# Mutating a minibinder against a DUF2200 protein

The target, a DUF2200 domain-containing protein from Atopobiaceae: MDGPAKRYVDLLAAKVERKGRSREELASVVQWFLGYAPEELCDERLEAVSFADWLDNAPAYNPAAALVSGKVCGIDVAAVEDPTMHRVRVLDKLVDELAKGRPLEKILRQG

The starting 80-residue binder: ESELFRRALDFIRRRFPGNEYVDEAIELFEDFVRYFRRRRRRRRRRRRRRRRRRRRRDAAIITQALPIVLNLLEDDDDDD

Backbone model:
Amino acid sequence: MDGPAKRYVDLLAAKVERKGRSREELASVVQWFLGYAPEELCDERLEAVSFADWLDNAPAYNPAAALVSGKVCGIDVAAVEDPTMHRVRVLDKLVDELAKGRPLEKILRQG
Amino acid sequence: ESELFRRALDFIRRRFPGNEYVDEAIELFEDFVRYFRRRRRRRRRRRRRRRRRRRRRDAAIITQALPIVLNLLEDDDDDD
Repeated sequence: MDGPAKRYVDLLAAKVERKGRSREELASVVQWFLGYAPEELCDERLEAVSFADWLDNAPAYNPAAALVSGKVCGIDVAAVEDPTMHRVRVLDKLVDELAKGRPLEKILRQG
Repeated sequence: ESELFRRALDFIRRRFPGNEYVDEAIELFEDFVRYFRRRRRRRRRRRRRRRRRRRRRDAAIITQALPIVLNLLEDDDDDD
């Protein structure tokens, strides 16, 4: 996870776009989860930060992420020990919900 | 050189032929592998035991990293 955050974000965007969702919807998920504004997801910003630092230094991590439950690829999100990997699994779950057509209002848990 | 690692890369390439993001996904997979190796690395003790433990570590690392990358490339074909 020393590679640029852009690599990870581009793959997430490609996933949702293959299912007819938009990069703007991905930006809404990222903003809800980590607090990054949509303009902070530009190539210049994402290339300047490592994937791990991008997750760990989130400007406003959302504690409502604790409401994100269930499994992603057989892994219970709540069972992940590593804080950085926990953020990976939560984001993977949210993006999976977006790709499956779940309404954004349900993905972005309000509590 | 890990044979398990090479097999994982081959699997990614064969599973998603022509996907333009396969090369980026492989780079991400390698980033995860390096990350997990750092987390699992231990001081050198008992050289024979370490070699067997290294193979089990490699398998465990691949088991954790590979599904994340596959899920980024998938359209819900495979939920293993």

The binder's second helix lies across target Arg7, Tyr8, Leu11, Phe51 and Met85, with Asp2 and Asp82 at the edge. Its third helix and the following loop reach target Val88, Arg89, Lys15 and Arg18. All structures and outcomes here are computed, not measured. Each variant mutates the current lead, initially the starting binder.

## Glu27 to Pro, Leu28 to Lys, Tyr35 to Val, Glu74 to Pro

When you put these mutations into the binder, predicted affinity falls sharply. No reliable pose emerges. Proline may disrupt helix 2, and lysine puts charge where Leu28 touched target Tyr8, Leu11 and Phe51.

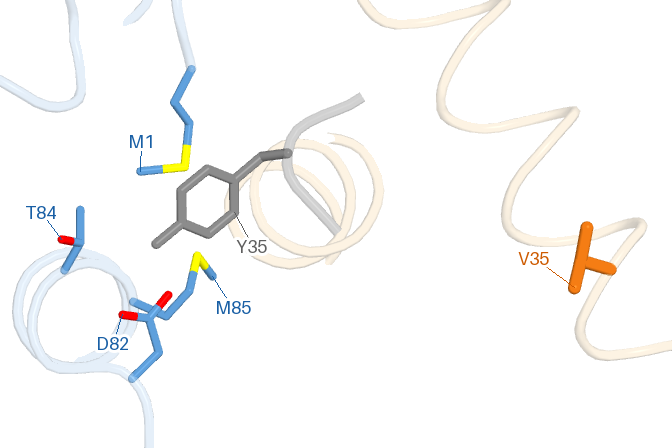
Tyr35 to Val, overlaid on the earlier pose near target Met1, Asp82 and Met85, with the old side chain gray, the new orange and target residues blue. The close-ups each come from a single predicted structure, whose polar contacts are dashed; the text follows the consensus of the predictions, so the two can differ.

## Phe32 to Tyr, Phe36 to Tyr

This variant is predicted to bind less readily than the current lead. Both helix 2 rings keep their partners: target Met85 for both, plus Met1, Phe51 and Val88 for position 32. The added hydroxyls may suit this greasy patch poorly.

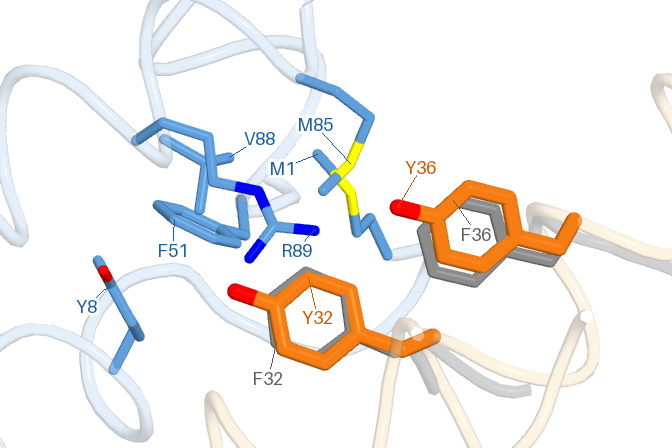
Phe32 to Tyr and Phe36 to Tyr near target Phe51, Met85 and Val88.

## Leu28 to Ile, Leu73 to Tyr

Think of this pair as a predicted downgrade. In helix 2, Ile28 keeps target Arg7 and Tyr8 but loses Leu11 and Phe51, perhaps because it branches nearer the backbone. Tyr73 picks up target Leu11, while binder Tyr21 loses it.

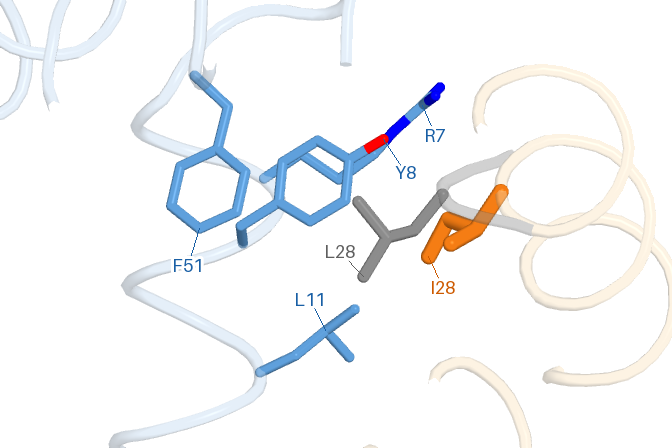
Leu28 to Ile near target Arg7, Tyr8, Leu11 and Phe51.

## Asp31 to Met, Asp76 to Gly

Predicted affinity is about unchanged. Met31 trades a salt bridge with target Arg7 and a backbone bond to Met1 for packing on Gly3, Pro4, Arg7 and Phe51. Gly76 removes a loop charge near target Asp96. Gains and losses may cancel.

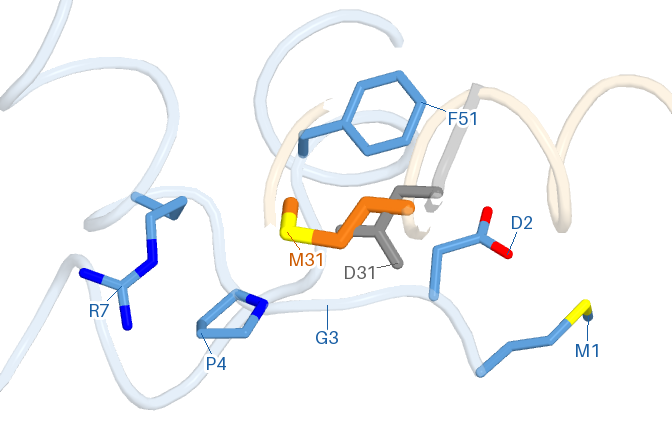
Asp31 to Met near target Gly3, Pro4, Arg7 and Phe51.

## Glu24 to Ser, Asp31 to Leu, Tyr35 to Ala, Leu72 to Tyr

For predicted binding, this set is very harmful. With no dependable pose, the cause is uncertain, but it removes two salt bridges to target Arg7 and the ring that covered Met85.

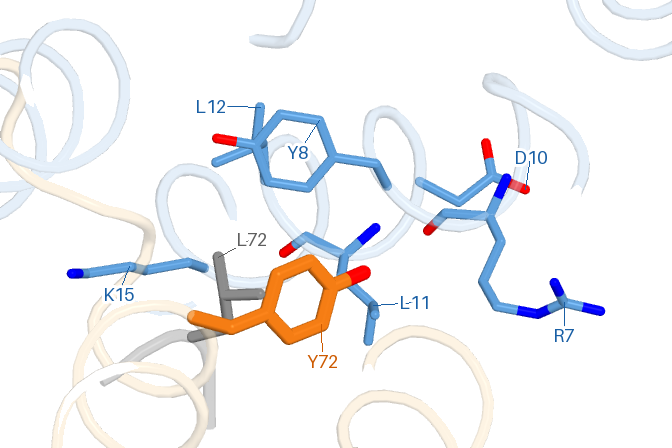
Leu72 to Tyr, overlaid on the earlier pose near target Tyr8, Leu11 and Leu12.

## Phe32 to Met, Ala65 to Val

With these two mutations, predicted affinity rises, and the variant becomes the current lead. Met32 keeps target Met1, Phe51 and Val88 but releases Met85, which Val65 now grazes from helix 3. Flexible methionine may fit better than a ring, though neither change is tested alone.

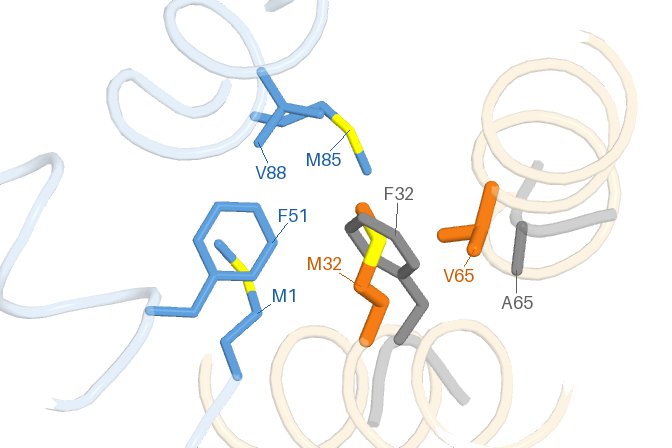
Phe32 to Met and Ala65 to Val near target Phe51, Met85 and Val88.

## Arg39 to Lys, Glu74 to Lys

This variant is expected to bind about as readily as the current lead, which stays. Lys39 preserves the salt bridge to target Asp82 and the hydrogen bond to Thr84. Loop residue Lys74 bonds to target Arg18 through backbone, which may explain why charge reversal is tolerated.

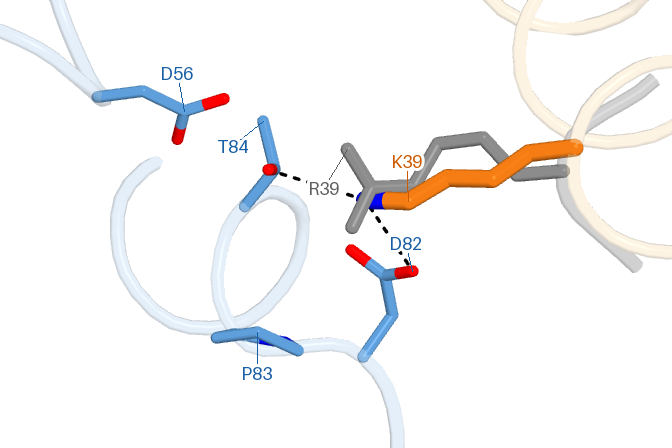
Arg39 to Lys near target Asp82 and Thr84.

## Asp31 to Met, Arg39 to Lys, Arg43 to Gln, Leu72 to Ile

Think of these as neutral in the prediction. Met31 swaps hydrogen bonds to the target's first residues for packing on Gly3 and Arg7. Lys39 holds target Asp82, which Arg43 had only brushed. Ile72 loses target Tyr8 but keeps Leu11 and Leu12.

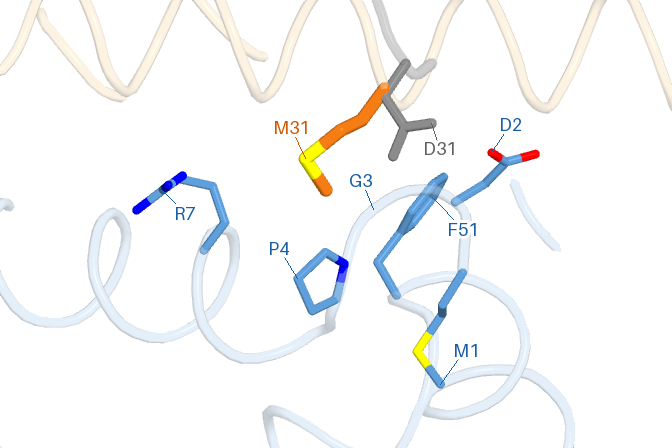
Asp31 to Met near target Gly3 and Arg7.

## Ala25 to Tyr, Arg44 to Met

Predicted affinity is greatly diminished. Tyr25 packs on target Leu11, which alanine scarcely reached, but binder Tyr21 loses target Leu11 and Ala14, and Glu24 loses its salt bridge to Arg7. The ring probably crowds helix 2. Position 44 makes no lasting contact.

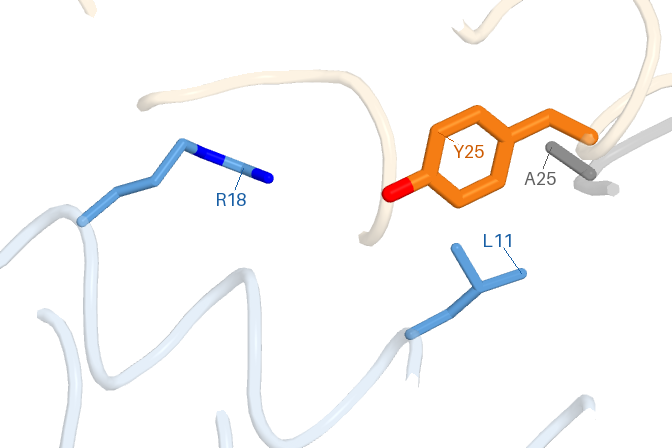
Ala25 to Tyr near target Leu11 and Arg18.

## Asp31 to Asn, Asp76 to Pro

For predicted binding, this pair is beneficial, and it joins the current lead. Asn31 removes a negative charge beside target Asp2 and hydrogen-bonds to Arg7. Pro76 packs on target Lys15, Ala99 and Lys100, where aspartate had no steady partner. Either could contribute.

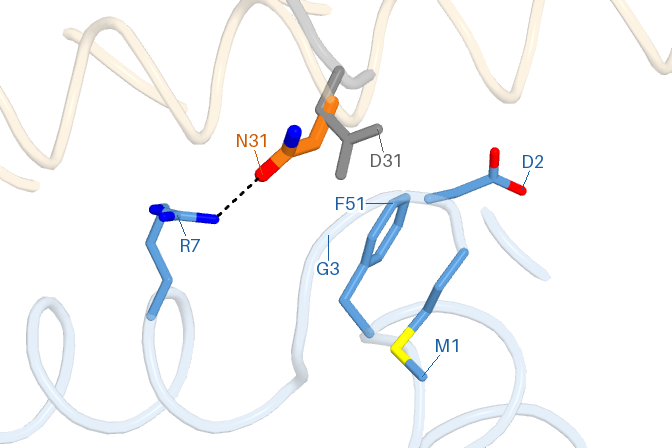
Asp31 to Asn near target Asp2, Gly3 and Arg7.

## Tyr21 to Asp, Asn31 to Asp, Glu74 to Lys, Pro76 to Asp

When you introduce these four, predicted affinity drops steeply. Asp21 abandons target Leu11 and Ala14, while Asp31 and Asp76 sit near target Asp2 and Asp96, respectively. Lost packing and charge repulsion are plausible causes.

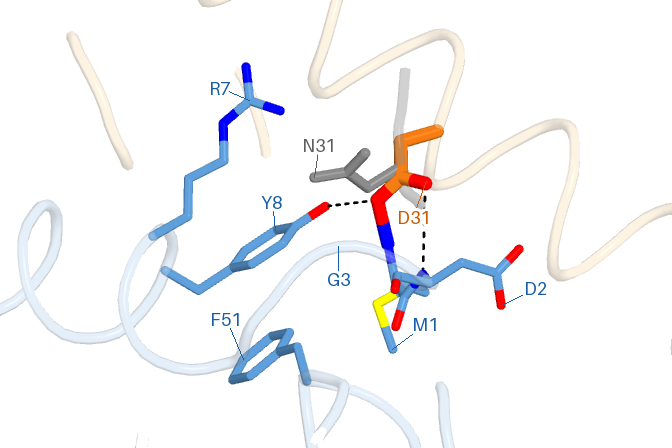
Asn31 to Asp near target Met1, Asp2 and Tyr8.

## Phe36 to Ala, Ile68 to Pro, Leu73 to Phe, Asp79 to Ile

This variant is predicted to bind far less readily, and no trustworthy pose forms. Ala36 removes the ring on target Met85, Ile79 cannot keep the salt bridge to Lys100, and Pro68 may distort helix 3 beside target Val88.

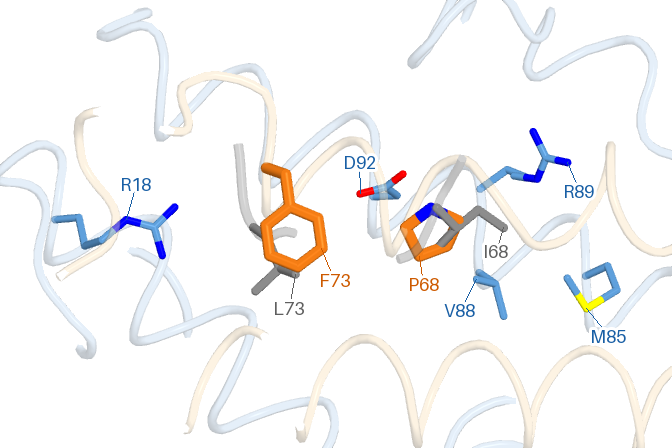
Ile68 to Pro and Leu73 to Phe near target Arg18, Val88 and Arg89.

## Asn31 to Arg, Leu72 to Tyr

Think of this pair as a large predicted downgrade. Arg31 gains a salt bridge to target Asp2 but approaches positively charged Arg7. Tyr72 keeps target Leu11 and loses Leu12, suggesting that a ring fits poorly here.

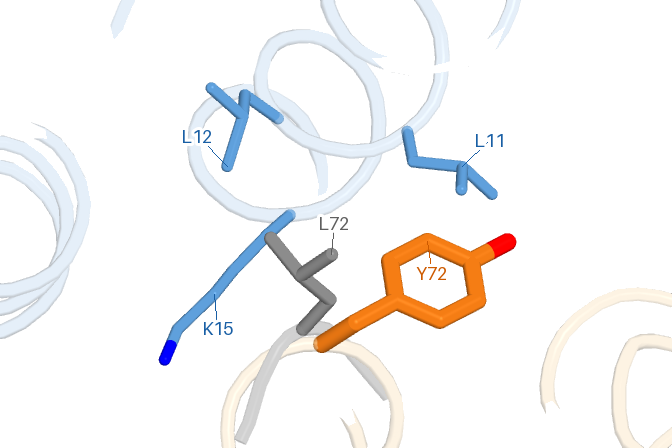
Leu72 to Tyr near target Leu11, Leu12 and Lys15.

## Gly18 to Asp, Tyr21 to Glu, Tyr35 to Phe, Arg57 to Glu

Predicted affinity improves, making this the current lead. Glu21 retains packing on target Leu11 and Ala14 and adds a salt bridge to Arg18, a reach the shorter aspartate apparently lacked. Phe35 loses target Asp2 but keeps Phe51, Ala52 and Thr84. Binder positions 18 and 57 make no stable contact.

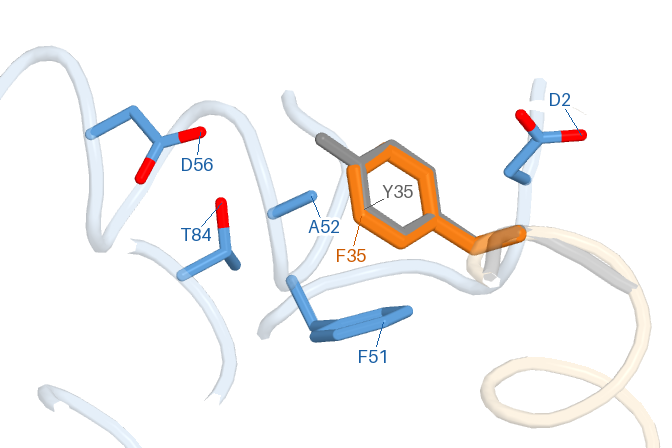
Tyr35 to Phe near target Phe51, Ala52 and Thr84.

## Phe36 to Leu, Thr63 to Ala

For predicted binding, these changes are strongly harmful. Leu36 keeps target Asp82 and Met85 but loses Thr84, and binder Glu21 loses its bridge to target Arg18. Ala63 only skims target Ile75. These modest shifts do not fully explain the drop.

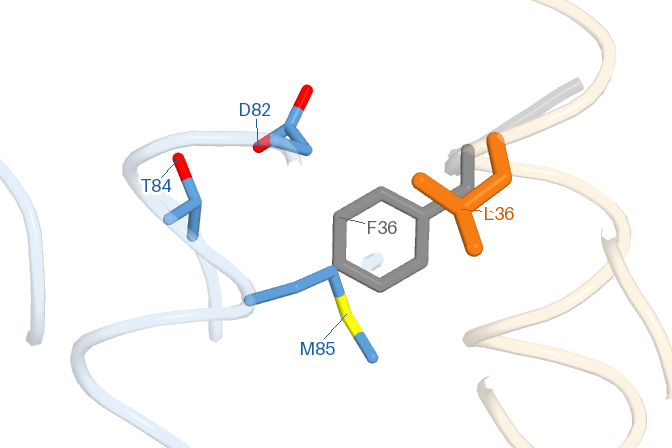
Phe36 to Leu near target Asp82, Thr84 and Met85.

## Arg38 to Gln, Arg43 to Met, Ile68 to Pro, Glu74 to Asn

With these mutations, predicted affinity falls a long way. Gln38 forfeits the salt bridge to target Asp2, and Asn74 the backbone bond to Arg18. Pro68 touches target Val88 and Asp92 but leaves Met85 and Arg89, and may bend helix 3.

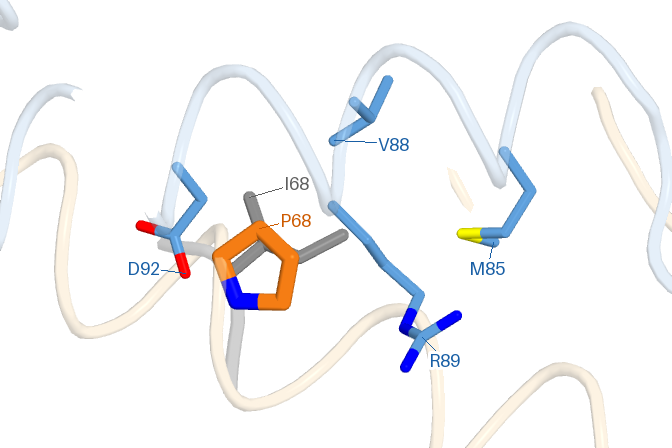
Ile68 to Pro near target Met85, Val88, Arg89 and Asp92.

## Pro17 to Gly, Pro67 to Ser, Leu72 to Ile, Pro76 to Asp

This variant is expected to bind about as readily as the current lead, which stays. Ile72 preserves packing on target Leu11 and Leu12, and binder positions 17 and 67 had little or no contact to lose. Asp76 gives up target Lys15, Ala99 and Lys100, so that packing seems dispensable here.

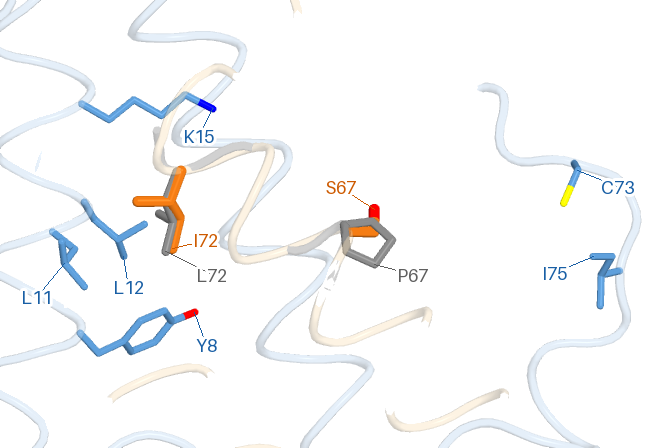
Leu72 to Ile and Pro67 to Ser near target Leu11, Leu12 and Cys73.

## The final design and its interface

The best design carries Gly18 to Asp, Tyr21 to Glu, Asp31 to Asn, Phe32 to Met, Tyr35 to Phe, Arg57 to Glu, Ala65 to Val and Asp76 to Pro. It is predicted to bind far better than the start, with a confidently modelled interface.

Its sequence: ESELFRRALDFIRRRFPDNEEVDEAIELFENMVRFFRRRRRRRRRRRRRRRRRRRREDAAIITQVLPIVLNLLEDPDDDD

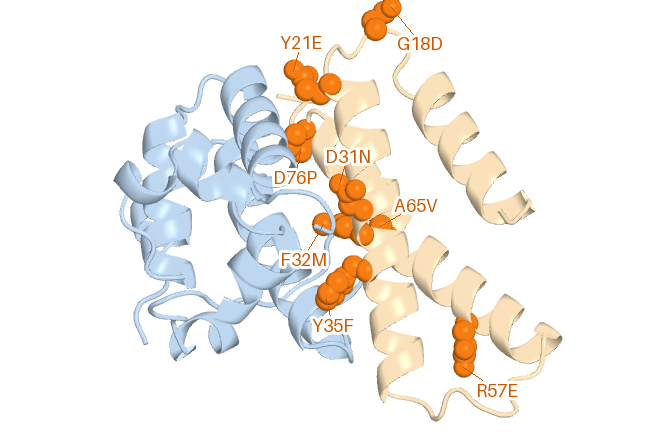
The final complex, target pale blue and binder pale orange, with mutated side chains as orange spheres.

Because mutations came in groups, single-position preferences are inferences. The predictions favor a hydrophobic core: binder Leu28 on target Tyr8 and Leu11, Met32 and Phe35 on Phe51, Phe36 on Met85, Ile68 on Val88, and leucine or isoleucine at 72 on Leu11 and Leu12.

Around that core they favor complementary charges: binder Glu21 and Asp75 for target Arg18, Glu24 for Arg7, Arg38 for Asp2, and arginine or lysine at 39 for Asp82. Position 31, between target Asp2 and Arg7, appears to suit an uncharged residue such as asparagine.

They argue against proline at 27 or 68, tyrosine at 25 or 72, added hydroxyls at 32 and 36, and smaller side chains at 36.